Scientist: The target is a YCII-related domain-containing protein from Actinomycetes: MKYMILIQSNPQFLERWQALPEEQRERFGRDHRALSAELAEAGELVASEGLADPALAKRVTVAAGQTMISDGPFAESKEHLAGFLLVDCESEDRALAIAARVPDAVWGLVEVRPVLDLSAWDM

The starting nanobody, numbered sequentially along its chain, is: QWQLVESGGGLVQAGGSLRLSCTASGFTLSGYYMGWYRQTAGNEREWVAFITPSGSTYHADSVKGRFTISRDNAKNTVYLQMNSLKPEDTAVYYCAAKVNIPPLTSWGQGTPVTVSS

Here is the predicted structure of the unmutated complex.
Amino acid sequence: MKYMILIQSNPQFLERWQALPEEQRERFGRDHRALSAELAEAGELVASEGLADPALAKRVTVAAGQTMISDGPFAESKEHLAGFLLVDCESEDRALAIAARVPDAVWGLVEVRPVLDLSAWDM
Amino acid sequence: QWQLVESGGGLVQAGGSLRLSCTASGFTLSGYYMGWYRQTAGNEREWVAFITPSGSTYHADSVKGRFTISRDNAKNTVYLQMNSLKPEDTAVYYCAAKVNIPPLTSWGQGTPVTVSS
């Protein structure tokens, strides 16, 4: 079963992270890499990607057959998606256990969402 | 080969000013979180200032009101304007480029700043 583990960010987190002692910042990075490597070795990691800052986002609108492109994200929000892990694991309990190991979870920045299985809709 | 090169350090009297520059080569810095850190012998690197791709700036409490980080994307350069310098600002100053996810940091080689009393 597939689950998205969504990693959020916000300005308060970015500032707090920068102020951490160097040893703690380095551990944050090592824990991220160790988790990803473990999941890949177990065959549970389908994909993992980081996203650029929302300032680099472009919005695309089509109106009257004309494509319009605007700079910046959709309307400002407290949180923005910073990255994700897509996992294929045995249960939701396993997905939640994986999410709890994402270092960002201690900051309340991790969300787990099941991926829809639409294969049974192939008629 | 991409790298970060700091410049503008030197010897200055207390109360004086310096402007540090950090030029990126081999990549475009506008998409990255950029920061300045400083280090004294035997200690960890201490965060000084940070600027986001959107241009939001953050400064450590010890330097607020005296130091200002800024960015010139056309010159692929980040600056640290240091005013009202104190002897405790003496350190090697490092520029850093950062990726949030995965959390990666790339460092410049450093530029020394000495503030005499």

Colleague: Every structure and effect described here comes from computational prediction rather than measurement.

Scientist: The first trial is I101L. In the binder's CDR3, Ile101 rests against target Ile7, Gly50, Ala82 and Gly83. Would this mutation make the binder better?

Colleague: Probably not; it looks worse, so Ile101 stays. The variant has no reliably predicted placement, leaving no contacts to explain why. Both side chains are hydrophobic and equal in size, so shape may matter.

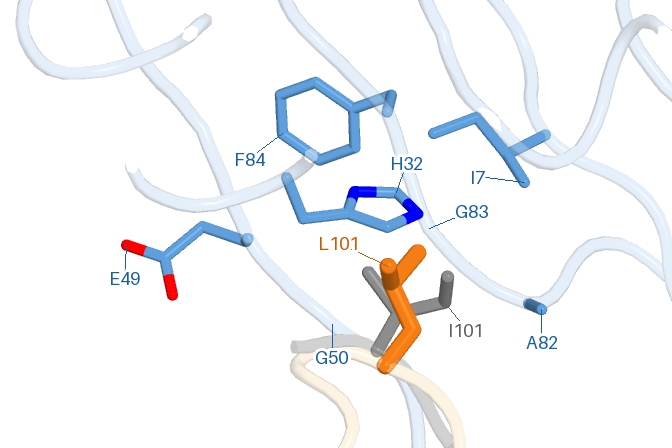
I101L near target Ile7, Gly50, Ala82 and Gly83, with the old side chain gray, the new one orange and target residues blue. In every panel, a dashed line is a polar contact in that particular model; only those that persist from model to model count as bonds in the text.

Scientist: Binder Pro103, also in CDR3, lies against target Phe28, Gly29 and His32. How would P103E change the interaction?

Colleague: It would likely weaken it, and proline stays. The modelled arrangement is uncertain, but a flexible, charged glutamate may be a poor substitute for a compact ring against this helix.

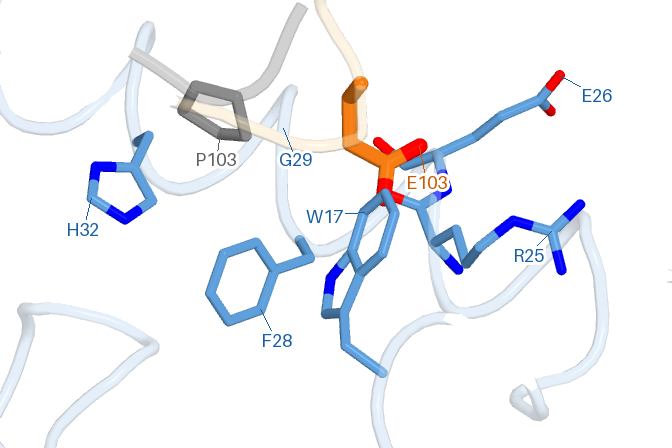
P103E, laid onto the earlier design's pose, near target Phe28, Gly29 and His32.

Scientist: In CDR2, binder Pro53 touches target Asp53. Does P53N favour or disfavour binding?

Colleague: It is predicted to disfavour binding and is dropped. No dependable pose emerges; perhaps proline holds the loop in a useful shape.

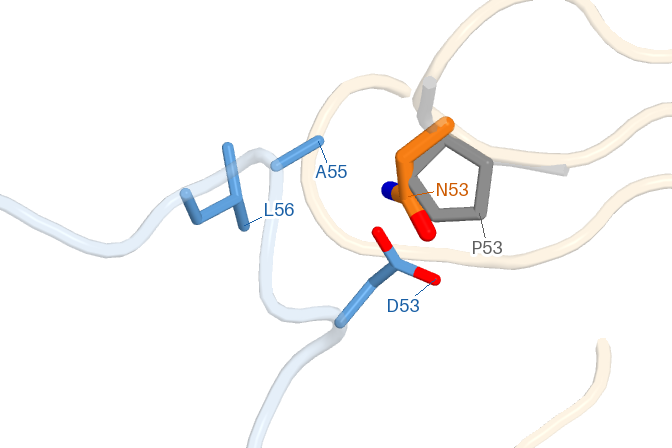
P53N beside target Asp53, Ala55 and Leu56.

Scientist: Would P53R, replacing that same proline beside target Asp53, make the binder better?

Colleague: Probably not; it also looks worse, so Pro53 remains. Arginine could in principle pair with aspartate, but its placement is too uncertain to tell. Lost rigidity could account for both results here.

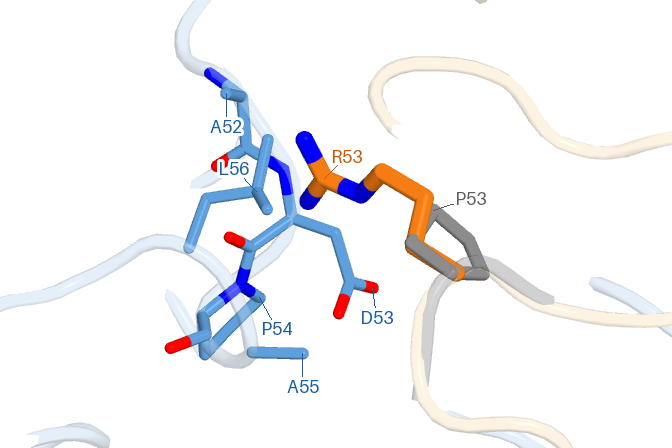
P53R, overlaid on the earlier design's pose, near target Asp53, Pro54 and Leu56.

Scientist: Back at binder Ile101, against target Ile7, Gly50, Ala82 and Gly83, how would I101F change the interaction?

Colleague: It is predicted to strengthen it, and this becomes the running best. Phe101 keeps target Ile7, Ala82 and Gly83 and reaches His32 and Glu49, while binder Arg45 gains a backbone hydrogen bond to target Arg25. The longer side chain probably fills the space between the strands and helix better.

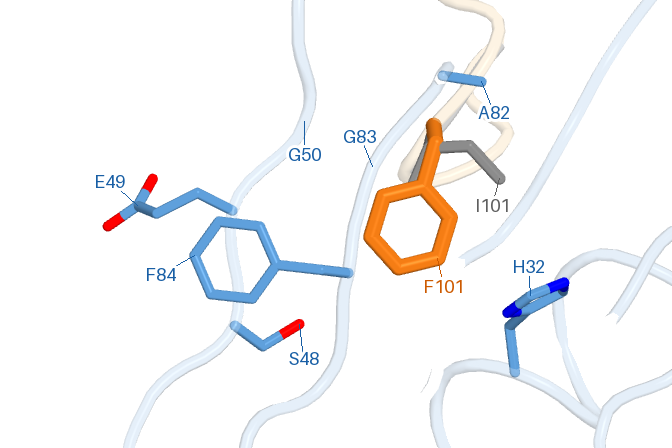
I101F among target His32, Glu49, Ala82 and Gly83.

Scientist: In that design, binder Lys98 in CDR3 leans on target Trp17. Does K98F favour or disfavour binding?

Colleague: It favours binding in the prediction and is carried forward. Phe98 meets target Gln18. Binder Tyr37, Phe50 and Tyr58 gain packing against target Gln18, Glu15 and Pro11, respectively, although binder Tyr37 and Arg45 let go of target Arg25. A broad, uncharged ring may suit this helical face better than lysine.

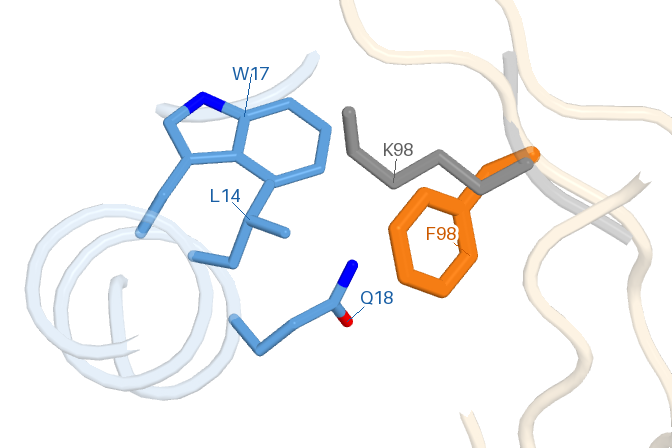
K98F beside target Leu14, Trp17 and Gln18.

Scientist: Binder Gly31 in CDR1 only grazes target Leu56. Would G31I make the binder better?

Colleague: Probably, yes, and it joins the running best. Ile31 and binder Pro53 both settle against target Leu56, and binder Tyr37 and Arg45 regain target Arg25. Isoleucine likely supplies hydrophobic surface that glycine lacks.

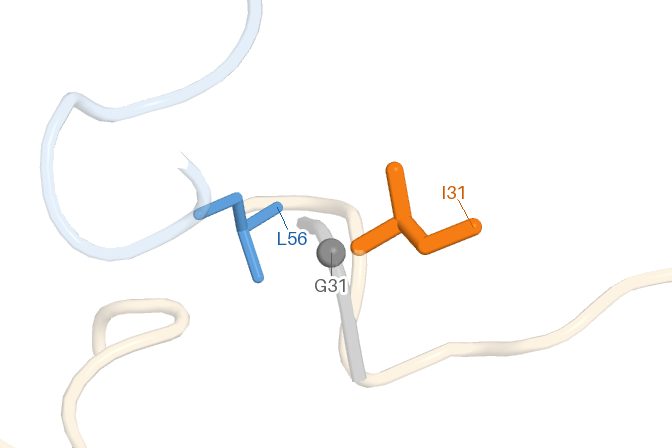
G31I next to target Leu56.

Scientist: Binder Phe101 now contacts target Ile7, His32, Glu49, Gly50 and the strand from Ala82 to Leu85. How would F101R change the interaction?

Colleague: It is expected to weaken it greatly, so Phe101 stays. Arg101 touches target Ile7, Phe13, Phe28 and Ala82 and forms a salt bridge with Asp104, but binder Asn100 loses packing and Arg45 loses its bond to target Arg25. The salt bridge probably cannot repay the cost of putting a charge in this largely nonpolar pocket.

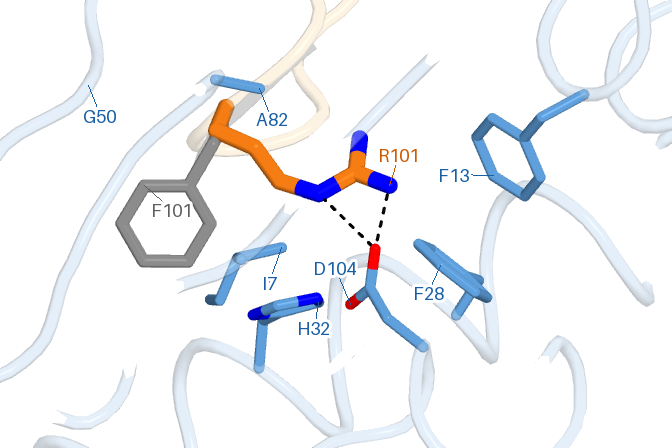
F101R among target Ile7, Phe13, Phe28 and Asp104.

Scientist: Does F101P, replacing the same ring between the target's strands and helix, favour or disfavour binding?

Colleague: It strongly disfavours predicted binding and is set aside. Pro101 retains only target Ile7, Ala82 and Gly83, and binder Asn100 loses its hydrogen bond to target Ser9. Proline seems too short and may distort the loop.

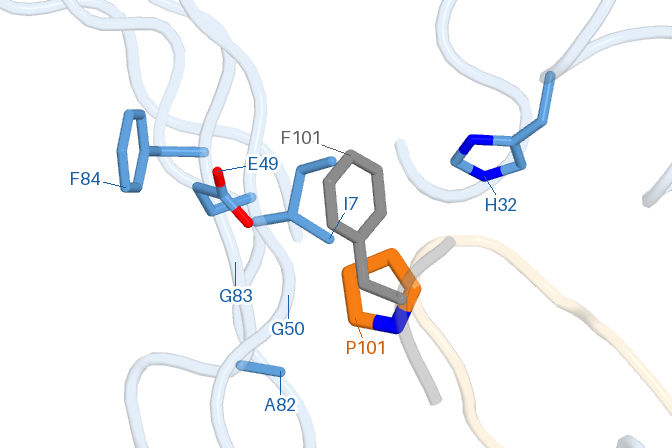
F101P near target Ile7, Ala82 and Gly83.

Scientist: Would F101H, in that same pocket, make the binder better?

Colleague: Probably not; it looks about unchanged, and Phe101 is kept. His101 sits against target Ile7, Gly50 and Gly83 and hydrogen-bonds to Ser48, which may offset the reduced packing.

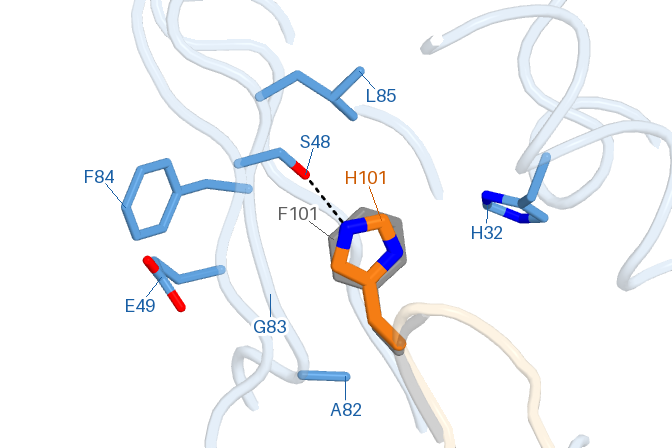
F101H near target Ser48, Glu49 and Gly83.

Scientist: Binder Val99 in CDR3 just brushes target Trp17. How would V99W change the interaction?

Colleague: It would likely weaken it sharply, so valine stays. Trp99 finds no consistent partner, binder Pro53 loses target Leu56, and binder Phe101 loses target Phe84. Its bulk may push the neighbouring loops out of position.

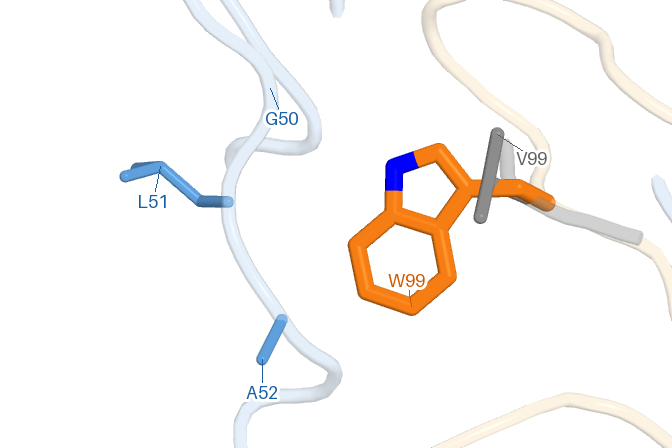
V99W with target Gly50, Leu51 and Ala52.

Scientist: Next door, binder Asn100 hydrogen-bonds to target Ser9 and touches Leu14 and Ala82. Does N100S favour or disfavour binding?

Colleague: It is predicted to do neither, and Asn100 remains. Ser100 only skims target Ser9, Leu14, Trp17 and Ala82. A small polar residue seems sufficient, even without that hydrogen bond.

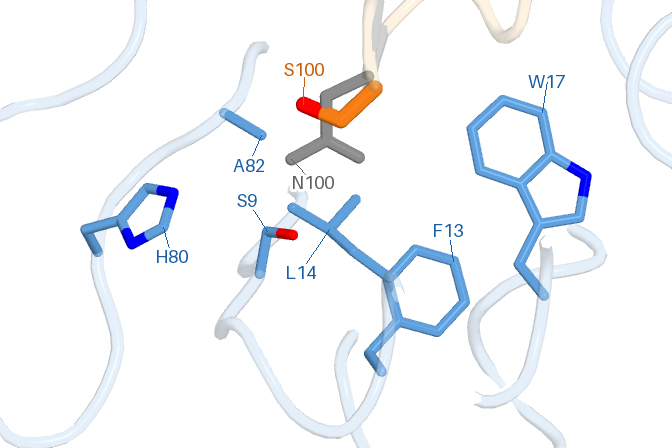
N100S near target Ser9, Leu14, Trp17 and Ala82.

Scientist: Binder Tyr33 in CDR1 lies against target Leu14 and Asp53, hydrogen-bonding to the latter. Would Y33S make the binder better?

Colleague: Probably not; it looks far worse, so tyrosine stays. Ser33 makes no lasting target contact, and binder Phe50 and Pro53 lose target Glu15 and Leu56, respectively. Serine has a hydroxyl too, but presumably lacks the reach and packing surface of the ring.

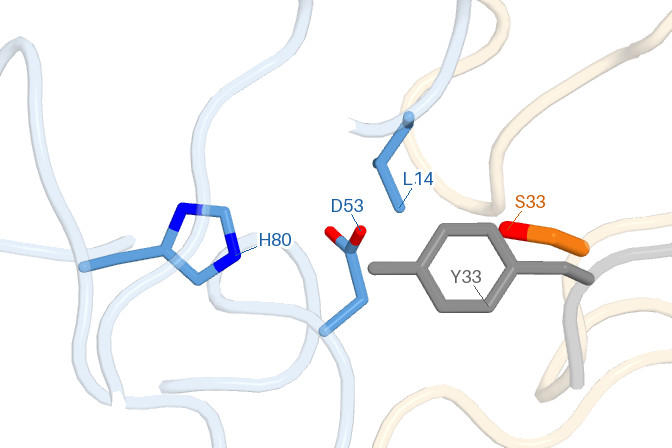
Y33S beside target Leu14, Asp53 and His80.

Scientist: Binder Pro103 now nestles against target Trp17, Phe28, Gly29 and His32. How would P103D change the interaction?

Colleague: The modelled interaction is much weaker, and proline is retained. Asp103 still touches target Trp17, Phe28 and His32, even hydrogen-bonding to the histidine, but sits close to target Asp104. Charge repulsion and loss of the rigid ring could explain why both acidic replacements fare badly.

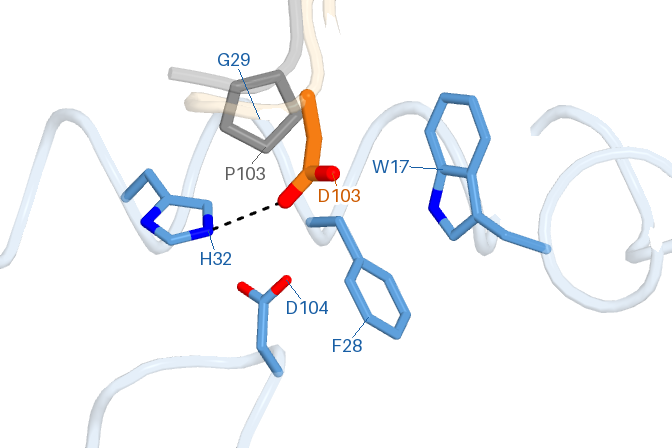
P103D among target Trp17, Phe28, His32 and Asp104.

Scientist: In the running best, binder Phe98 covers target Trp17 and Gln18. Does F98V favour or disfavour binding?

Colleague: It is computed to disfavour binding heavily, so Phe98 stays. Val98 keeps only target Trp17, while binder Tyr58 loses target Pro11 and binder Asn100 loses target Ala82. Hydrophobicity alone seems insufficient without the ring's breadth.

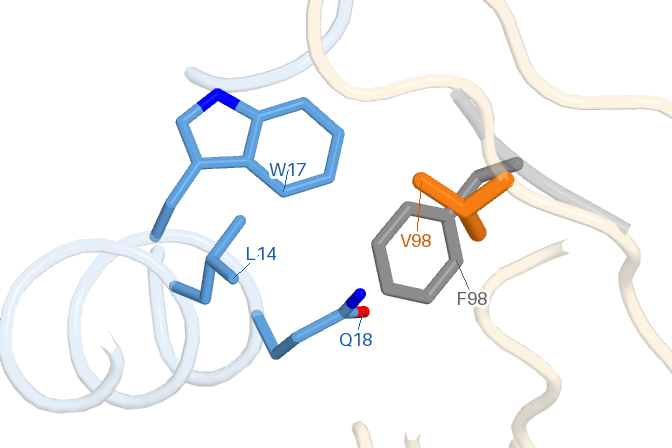
F98V beside target Leu14, Trp17 and Gln18.

Scientist: Returning to binder Asn100, with its bond to target Ser9 and packing against Leu14 and Ala82, would N100L make the binder better?

Colleague: Probably not; it looks worse and is not kept. Leu100 preserves that packing without the hydrogen bond, while binder Phe98 loses target Trp17, and binder Tyr37 and Arg45 lose target Arg25. Since serine is tolerated, leucine's nonpolar bulk is a likelier cause than the missing bond.

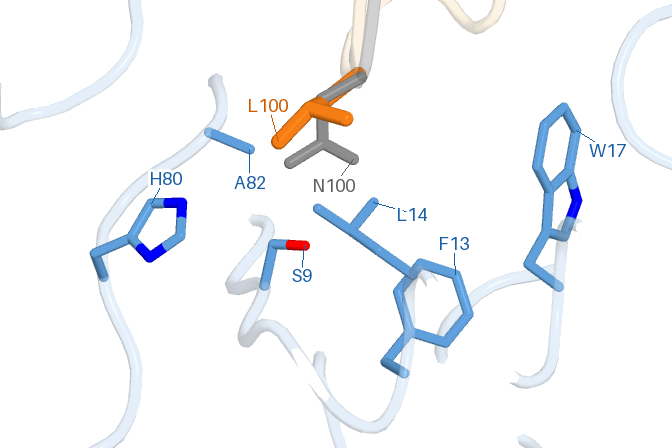
N100L near target Ser9, Leu14 and Ala82.

Scientist: Binder Phe101 spans the pocket from target His32 to the strands around Ile7 and Gly83. How would F101Q change the interaction?

Colleague: It likely wouldn't change it, so the running best stands. Gln101 meets target Ile7, Ala82 and Gly83 and hydrogen-bonds to His32 and Asp104. Those bonds may make up for lost packing without introducing a charge.

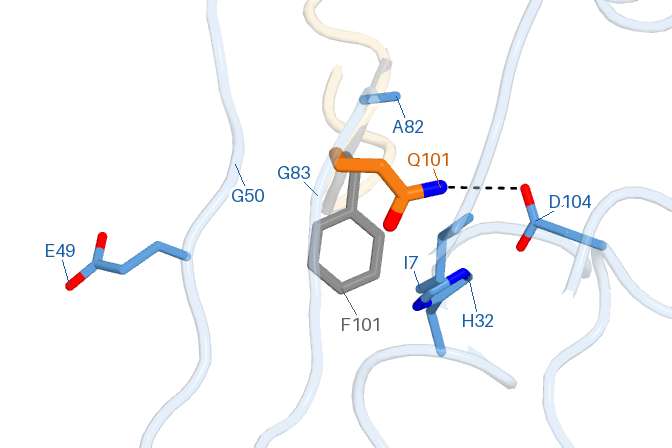
F101Q among target Ile7, His32, Ala82 and Asp104.

Scientist: F101Y adds a hydroxyl to that same pocket-spanning ring. Does it favour or disfavour binding?

Colleague: Neither, by the prediction, and Phe101 stays. Tyr101 keeps most of the ring's contacts, apart from target Phe84, and hydrogen-bonds to target Ser48. That bond may just balance the cost of taking the hydroxyl out of water.

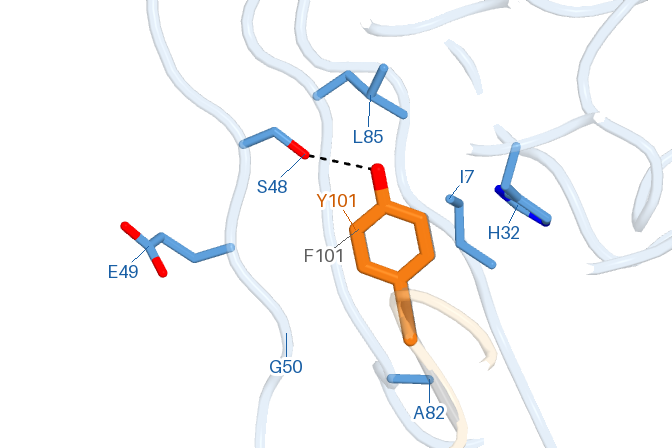
F101Y among target Ile7, His32, Ser48 and Leu85.

Scientist: Which design is best overall?

Colleague: The one carrying G31I/K98F/I101F, which ranks far above the start and has a confidently predicted interface: QWQLVESGGGLVQAGGSLRLSCTASGFTLSIYYMGWYRQTAGNEREWVAFITPSGSTYHADSVKGRFTISRDNAKNTVYLQMNSLKPEDTAVYYCAAFVNFPPLTSWGQGTPVTVSS

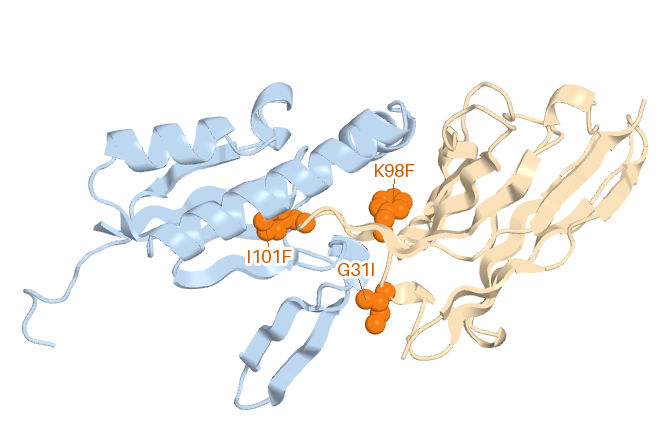
The whole final complex, with the target pale blue, the binder pale orange and the G31I/K98F/I101F side chains as orange spheres.

Scientist: So what does this target want from a binder?

Colleague: In CDR3, the predictions favour an uncharged side chain at 101 that reaches well into the pocket by target Ile7, His32 and Gly83. Phenylalanine serves, and tyrosine, histidine and glutamine do about as well. They also favour a broad ring at 98 against target Trp17 and Gln18, a small polar residue at 100, and proline at 103 against target Phe28.

In the other loops, they favour hydrophobic Ile31 on target Leu56, Tyr33 spanning target Leu14 and Asp53, and binder Pro53 alongside. Framework residues Tyr37, Glu44, Arg45 and Trp47 contact the target's helical stretch from Glu15 to Arg25, though no trial mutates them.

The predictions argue against acidic residues at binder position 103, asparagine or arginine at 53, and arginine, proline or leucine at 101. They also discourage tryptophan at 99, leucine at 100, and trading the rings at 33 and 98 for small side chains.